The target was TagF, a bacterial protein associated with the type VI secretion system.

Target sequence: MKKFQLQFQPEYLNQSKYGSITAPVFFDWGDRQFPELGWSDFPVDIVEWWLNALSKMILENRDEGELSFMDGPHLIRLYRTSDTNFEFVCINRVPDMASIDLIEETEFVRNVDLGVLCSELLKTAQNIVFSCEKRNYQSKELDLLRESIKHFKNIVIN

Starting nanobody, numbered sequentially along the chain: QVQLVESGGGLVQPGGRLRLSCAASGFTFDEWYMQWYRQSPGTERELVAAINHNGVHTDYGDSVKGRFTISRDNAKTTVYLEMNSLKPEDTATYYCSAWRRRTLYWGRGTQVTVSS

A model of the two together, with the target as the first chain:
Amino acid sequence: MKKFQLQFQPEYLNQSKYGSITAPVFFDWGDRQFPELGWSDFPVDIVEWWLNALSKMILENRDEGELSFMDGPHLIRLYRTSDTNFEFVCINRVPDMASIDLIEETEFVRNVDLGVLCSELLKTAQNIVFSCEKRNYQSKELDLLRESIKHFKNIVIN
Amino acid sequence: QVQLVESGGGLVQPGGRLRLSCAASGFTFDEWYMQWYRQSPGTERELVAAINHNGVHTDYGDSVKGRFTISRDNAKTTVYLEMNSLKPEDTATYYCSAWRRRTLYWGRGTQVTVSS
Repeated sequence: MKKFQLQFQPEYLNQSKYGSITAPVFFDWGDRQFPELGWSDFPVDIVEWWLNALSKMILENRDEGELSFMDGPHLIRLYRTSDTNFEFVCINRVPDMASIDLIEETEFVRNVDLGVLCSELLKTAQNIVFSCEKRNYQSKELDLLRESIKHFKNIVIN
Repeated sequence: QVQLVESGGGLVQPGGRLRLSCAASGFTFDEWYMQWYRQSPGTERELVAAINHNGVHTDYGDSVKGRFTISRDNAKTTVYLEMNSLKPEDTATYYCSAWRRRTLYWGRGTQVTVSS
């Protein structure tokens, strides 16, 4: 079974001149990464979105969900395959030149255990908050992430 | 008001080079994924190159790898496409685009013609 991790590299944590917080954040199966190894994005924003997406799937017993990246056309579509397992469809979006719609092109597919996904997501979200607080970063988005962590913990603690 | 303005196109002989620029305004440029697309008459637009918000990650269409280089200057809010070893099949209108999550902006394009 291939090891699944959500990677966050706080040594590269930075706050831009516009106040946005950036760092490498990506999914890692060992043999493959998505979007790619060391992918830099907006971890405070996107991990907050991922917590909310997964919370909604669990509370509403949904079979489908979306984990989107901000910096590029990358997303993962989640499909429930059992009570405890999800299929991760790793996708790049391509503009449809004939319309305003986006075409989804599958790069690859992996299976992930729900419990592992929850633990990796929560651990990473908490590490993001800790790393930002250590640097005295402030933002509305960081406040939203703290609230989403609180709600997610309540959901995953039986 | 969002604007993407391409420049630097023109007529060039095979084997030549050009540098395209896309000047951006009206949005937080250093937070956006930038792309170059091209479209030849009678074809669909195709990806030429892409560069992420801080310039660390780049991607290229197969037909231009090793010949074209994308870069960005966030202080000047400009993205560049350095085109080397140009071929007649590189003849197209080149479009700059900006992407963030589900929002996509397009420039008006600049013409590149590669002809003997």

All structures and outcomes described here were computed, and none was confirmed by experiment.

Predicted binding after substituting arginine 102 to glutamate in the binder's CDR3 was stronger than that of the starting design. Arg102 had formed a salt bridge with target Glu66 while lying near the like-charged target Arg93. Glu102 removed that repulsion, but lost the bridge and placed a negative charge beside Glu66, so the contacts did not readily explain the gain. This variant became the reference.

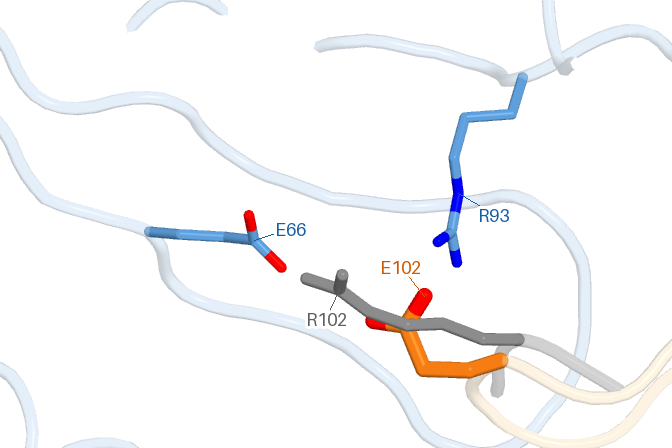
Arginine 102 to glutamate beside Glu66 and Arg93, with the old side chain in gray, the new one in orange and target residues in blue. The close-ups each come from a single predicted structure, whose polar contacts are dashed; the text follows the consensus of the predictions, so the two can differ.

For phenylalanine 29 to leucine (CDR1), asparagine 54 to phenylalanine (CDR2) and arginine 101 to serine (CDR3) together, the model indicated severely impaired binding. Phe29 had made no consistent target contact and Asn54 had only grazed target Ser40, whereas Arg101 had rested against target Trp49 and formed a backbone hydrogen bond with target Met70. The variant could not be placed reliably on TagF, and no single substitution could be blamed.

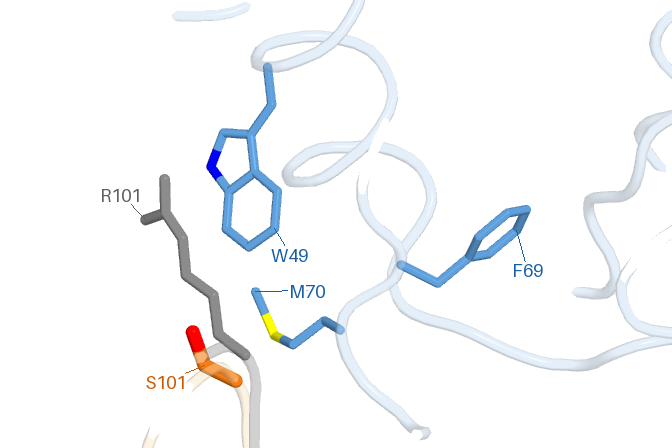
Arginine 101 to serine, with target Trp49, Phe69 and Met70.

When asparagine 52 to tyrosine (CDR2) and glutamate 102 to glycine were applied, predicted binding fell sharply. Again, no credible binding arrangement emerged. Asn52 had lain against target Trp39, where a bulky ring may not have fitted, although glycine could also have loosened CDR3.

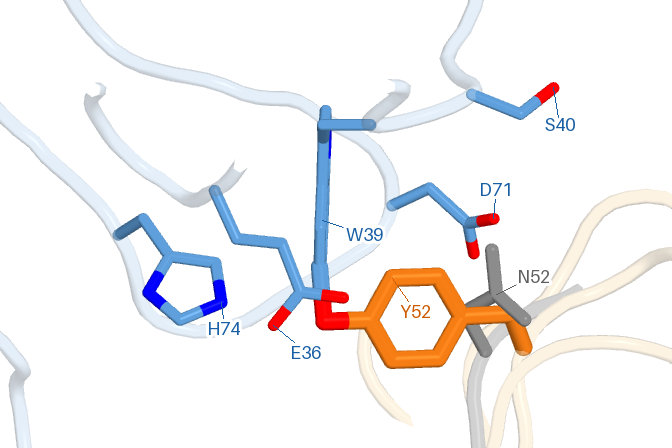
Asparagine 52 to tyrosine, with target Glu36, Trp39, Ser40 and Asp71.

The variant combining aspartate 30 to asparagine (CDR1), arginine 101 to serine and leucine 104 to tyrosine (CDR3) was a weaker predicted binder than the reference. Asn30 stayed against target Tyr18, and Ser101 retained the contacts with Trp49 and Met70, so serine here did not itself prevent a modelled complex. Tyr104 kept leucine's contact with target Pro95, added target Leu102 and hydrogen-bonded to the backbone of target Ile100. Losses elsewhere, including the backbone hydrogen bond from binder Tyr33 to target Asp71, may have outweighed these additions.

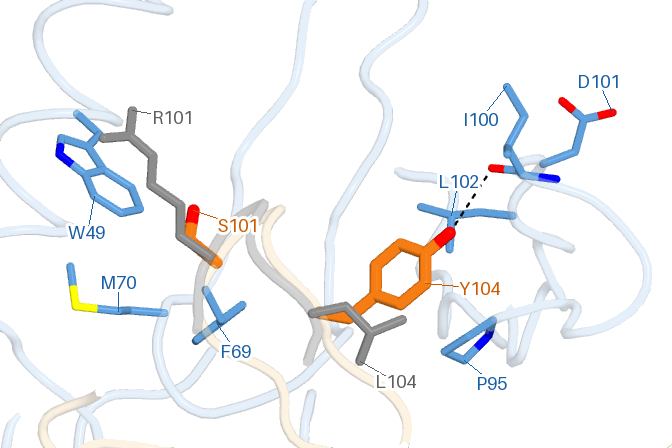
Arginine 101 to serine and leucine 104 to tyrosine, with target Trp49, Met70, Pro95, Ile100 and Leu102.

The computed consequence of glutamate 31 to tyrosine, in CDR1, was weakened binding. Glu31 had touched target Tyr18, Ser20 and Phe42 and hydrogen-bonded to Ser20. Tyrosine remained against Ser20 and Phe42 without that bond, while binder Tyr33 lost its contact with target Trp39 and its backbone bond to Asp71. The ring apparently suited this partly polar site less well than a flexible carboxylate.

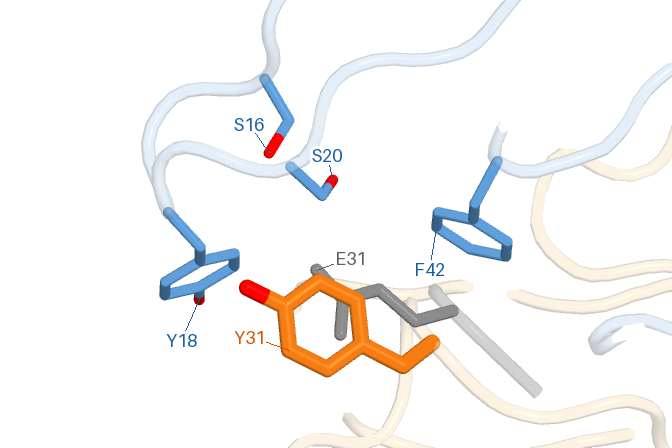
Glutamate 31 to tyrosine, with target Ser16, Tyr18, Ser20 and Phe42.

The binder bearing arginine 100 to valine, in CDR3, greatly underperformed the reference in the prediction. Arg100 had lain against target Met70, but valine made no lasting contact, and neighbouring Arg101 lost both Trp49 and its backbone bond to Met70. Arginine's long side chain probably helped to seat this stretch of the loop.

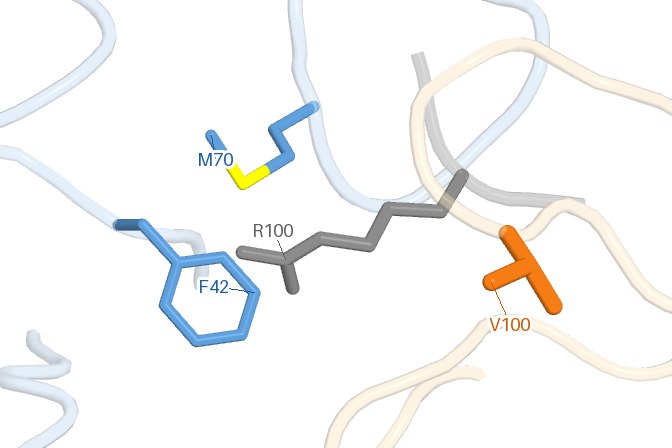
Arginine 100 to valine, with target Phe42 and Met70.

Modelled binding after aspartate 30 to glutamate, asparagine 52 to histidine and arginine 100 to leucine was much weaker. Glu30 kept target Tyr18 and gained a hydrogen bond to target Ser16. His52 still met target Trp39, although binder His57 no longer did. Leu100, like valine, failed to hold Met70, suggesting that hydrophobicity could not replace arginine's reach, though its effect was not isolated.

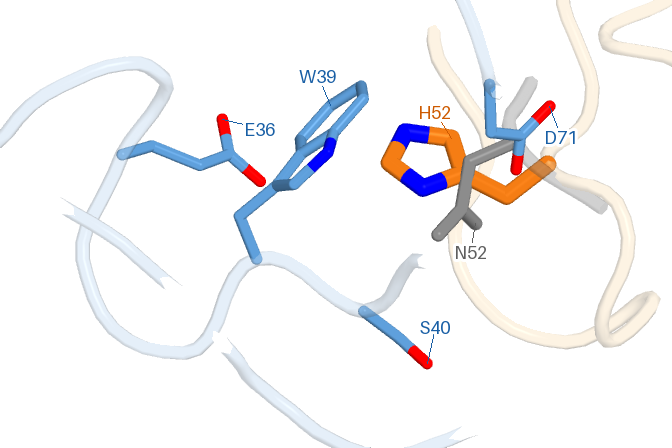
Asparagine 52 to histidine, with target Glu36, Trp39, Ser40 and Asp71.

For aspartate 30 to phenylalanine with histidine 53 to phenylalanine (CDR2), the model indicated essentially unaltered binding. Phe30 lay against target Tyr18, as aspartate had. Phe53 occupied histidine's site among target Thr22, Ser40, Phe42 and Asp71, keeping the backbone hydrogen bond to Asp71 but losing the side-chain bond. Filling this site with a ring seemed to matter more than the ring's polarity. The reference was retained.

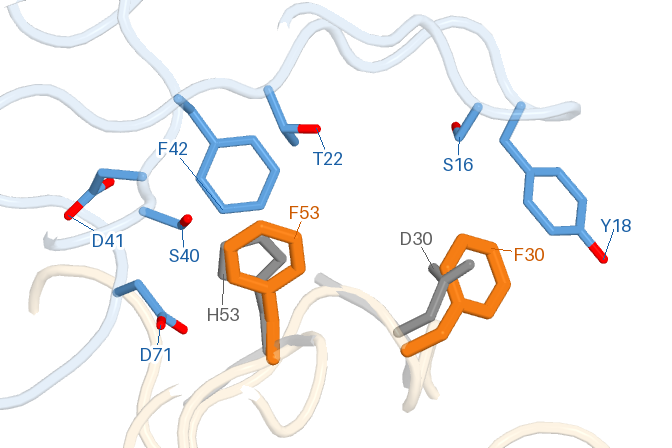
Histidine 53 and aspartate 30, each changed to phenylalanine, with target Tyr18, Thr22, Ser40, Phe42 and Asp71.

When glutamate 31 to methionine and tryptophan 99 to tyrosine (CDR3) were introduced, predicted binding dropped steeply. Met31 lost target Tyr18 and the hydrogen bond to Ser20. Trp99 had spanned target Gly72, Pro73, Arg93, Pro95 and Leu102; the smaller tyrosine lost Pro95 and met Arg93 through a hydrogen bond instead. Binder Tyr33 again lost Trp39 and its backbone bond to Asp71. Either substitution could have contributed.

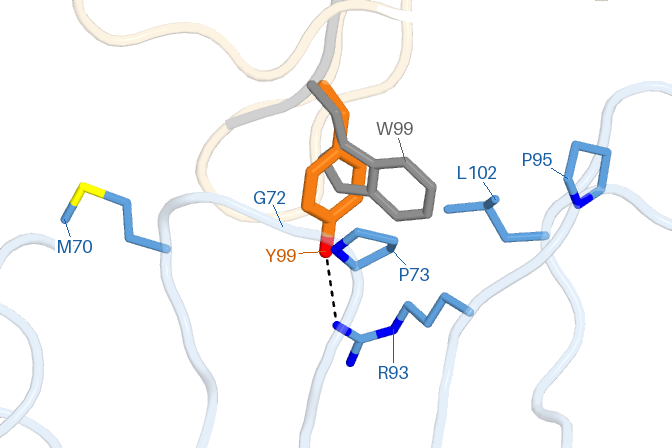
Tryptophan 99 to tyrosine, with target Gly72, Pro73, Arg93, Pro95 and Leu102.

As a variant of the reference, glutamate 31 to arginine was predicted to bind less well. Arg31 preserved the hydrogen bond to target Ser20 and the contact with Phe42, losing only Tyr18. The bond alone was therefore insufficient, and glutamate's charge or shape presumably mattered too.

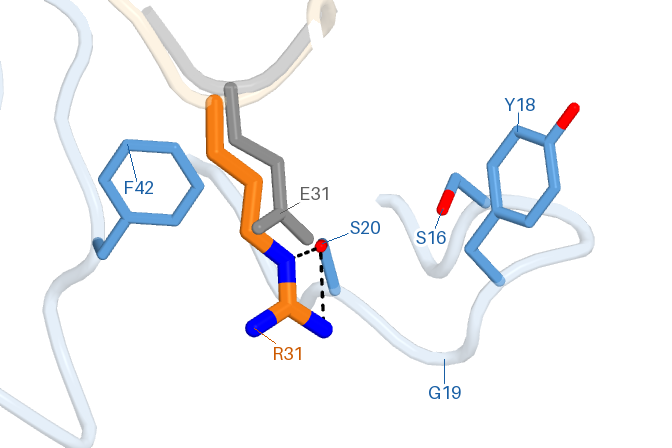
Glutamate 31 to arginine, with target Tyr18, Ser20 and Phe42.

Glutamate 31 to valine, paired with tryptophan 99 to tyrosine, resulted in weakened binding in the model. The short, nonpolar Val31 reached only target Phe42, and Tyr99 gave up target Arg93 and Pro95. The contacts did not explain why this pair cost less than the pair containing methionine.

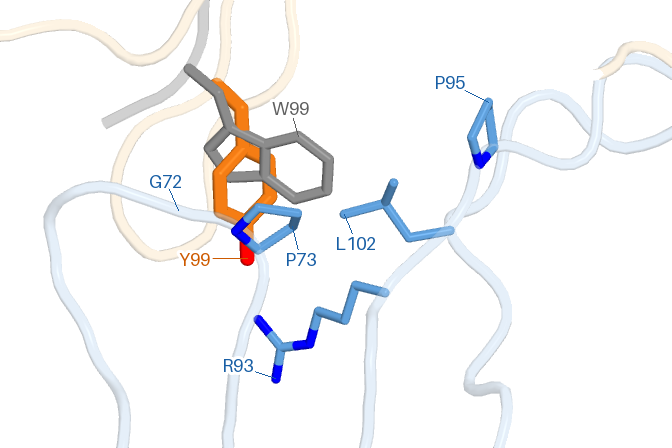
Tryptophan 99 to tyrosine in the Val31 variant, with target Gly72, Pro73, Arg93, Pro95 and Leu102.

The binder bearing arginine 100 to glutamine and leucine 104 to glutamine fell far below the reference in predicted binding. Gln100 still reached target Met70, but Gln104 only brushed target Pro95 and Leu102, and binder Tyr33 lost its backbone bond to Asp71. A polar amide may have been a poor partner for the proline ring, or position 100 may have needed arginine's charge as well as its length.

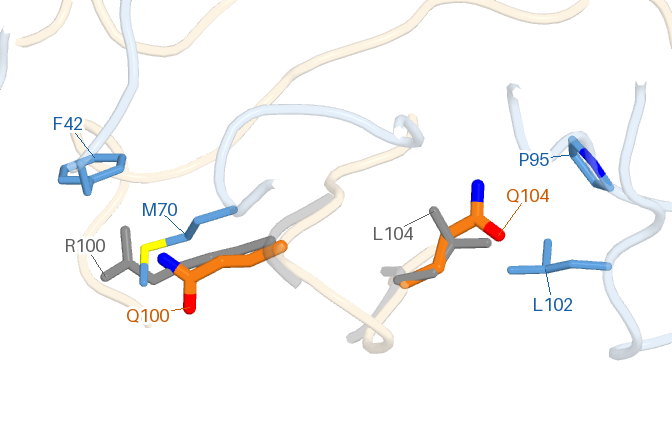
Arginine 100 and leucine 104, each changed to glutamine, with target Phe42, Met70, Pro95 and Leu102.

Computed binding after arginine 101 to valine was weaker. Val101 kept target Trp49 and the backbone bond to Met70, while adding packing against Met70 and a backbone hydrogen bond to target Arg93. These richer contacts left the decline unexplained.

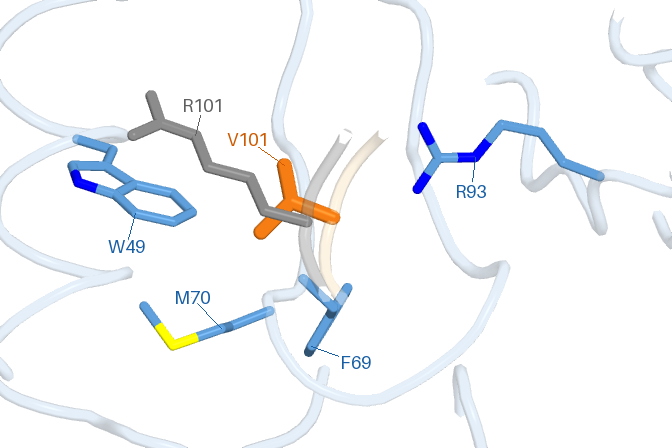
Arginine 101 to valine, with target Trp49, Phe69, Met70 and Arg93.

For aspartate 30 to histidine, glutamate 31 to tyrosine and asparagine 54 to aspartate, the model indicated impaired binding. His30 remained against target Tyr18, and Asp54 lost asparagine's marginal contact with target Ser40. The losses seen with Tyr31 alone recurred, including the Ser20 hydrogen bond, so that substitution may have been sufficient to cause the decline.

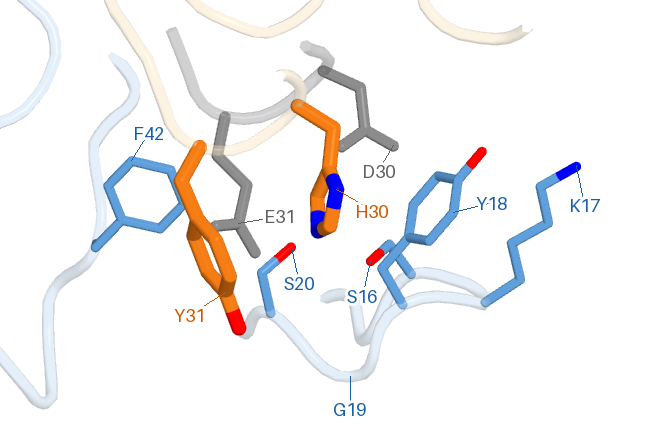
Glutamate 31 to tyrosine and aspartate 30 to histidine, with target Ser16, Tyr18, Ser20 and Phe42.

When asparagine 52 to serine and glutamate 102 to aspartate were applied, predicted binding rose. The small Ser52 withdrew from target Trp39 and only lightly touched Asp71. Asp102 escaped the repulsion from target Glu66 and formed a salt bridge with target Arg93. Better charge pairing and extra room in CDR2 were both plausible causes, and both substitutions entered the reference.

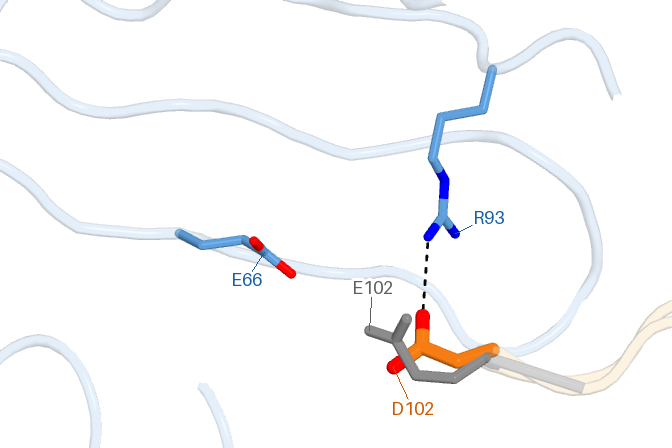
Glutamate 102 to aspartate, with target Glu66 and Arg93.

As a variant of this new reference, serine 52 to leucine was a much weaker predicted binder. Leucine pressed against target Trp39, Ser40 and Asp71, while binder Glu31 lost its contacts with target Ser16 and Tyr18. A large hydrophobic group probably crowded this partly polar site, consistent with the poor results of the variants containing Tyr52 or His52.

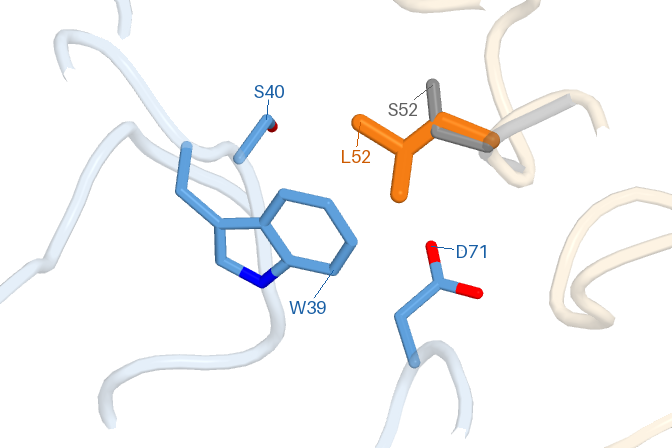
Serine 52 to leucine, with target Trp39, Ser40 and Asp71.

The modelled consequence of histidine 53 to phenylalanine, tryptophan 99 to leucine and aspartate 102 to arginine was strengthened binding. Phe53 again filled histidine's site and kept the backbone bond to target Asp71. Leu99 covered only target Gly72 and Pro73. Arg102 exchanged the salt bridge with target Arg93 for one with Glu66 and packed against Arg93, despite the like charges of that residue and target Arg77. Binder Glu44 gained contact with target Met97, while Leu104 lost Pro95. The smaller residue 99 may have made room beside Arg93, but no substitution could be credited individually. All three were kept.

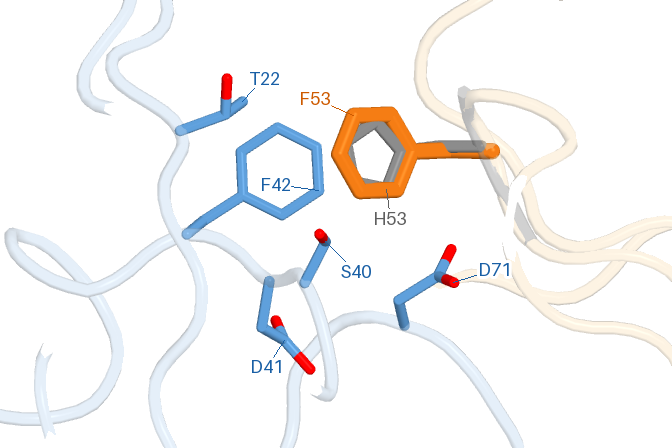
Histidine 53 to phenylalanine, with target Thr22, Ser40, Phe42 and Asp71.

This variant was the best overall, with a confidently modelled interface and far stronger predicted binding than the starting design. Since position 102 had returned to arginine, it differed from the start only at Ser52, Phe53 and Leu99.

Final sequence: QVQLVESGGGLVQPGGRLRLSCAASGFTFDEWYMQWYRQSPGTERELVAAISFNGVHTDYGDSVKGRFTISRDNAKTTVYLEMNSLKPEDTATYYCSALRRRTLYWGRGTQVTVSS

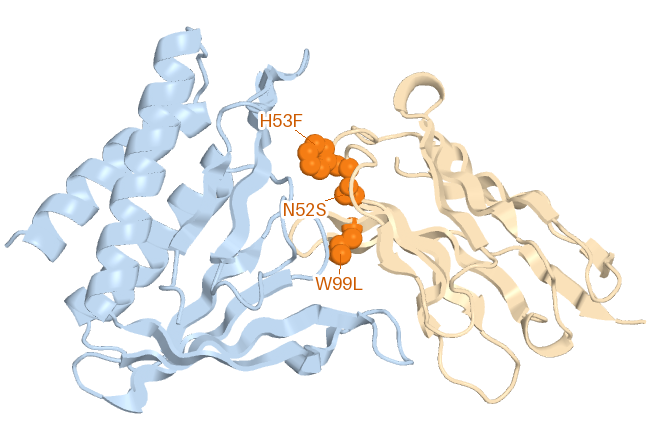
The final complex, with the target in pale blue, the binder in pale orange and side chains differing from the start as orange spheres.

Overall, the predictions favored a binder centred on the target segment from Met70 to Pro73. Binder Tyr33 lay along Asp71, Gly72 and Pro73, and an aromatic ring at position 53 filled the site between target Thr22, Ser40, Phe42 and Asp71. Arginine was preferred at binder position 100, against Met70, and at 101, against Trp49 and Met70. Glutamate was preferred at 31, where it hydrogen-bonded to target Ser20, and position 52 favored a small polar side chain. Leucine at 99 sufficed to cover Gly72 and Pro73 in the final combination. Position 102, between target Glu66 and Arg93, could pair with either, and its best charge seemed to depend on the accompanying substitutions. Binder His57, against target Glu36 and Trp39, and framework Tyr37 and Trp106, against target Pro95, supported the interface but were never varied.

The predictions argued against bulk at binder position 52, branched hydrophobic residues at 100, valine at 101 and replacement of Glu31. Tyrosine at 99 and glutamine at 104 also appeared unfavorable, although neither was tested alone. Additional contacts did not by themselves ensure stronger predicted binding.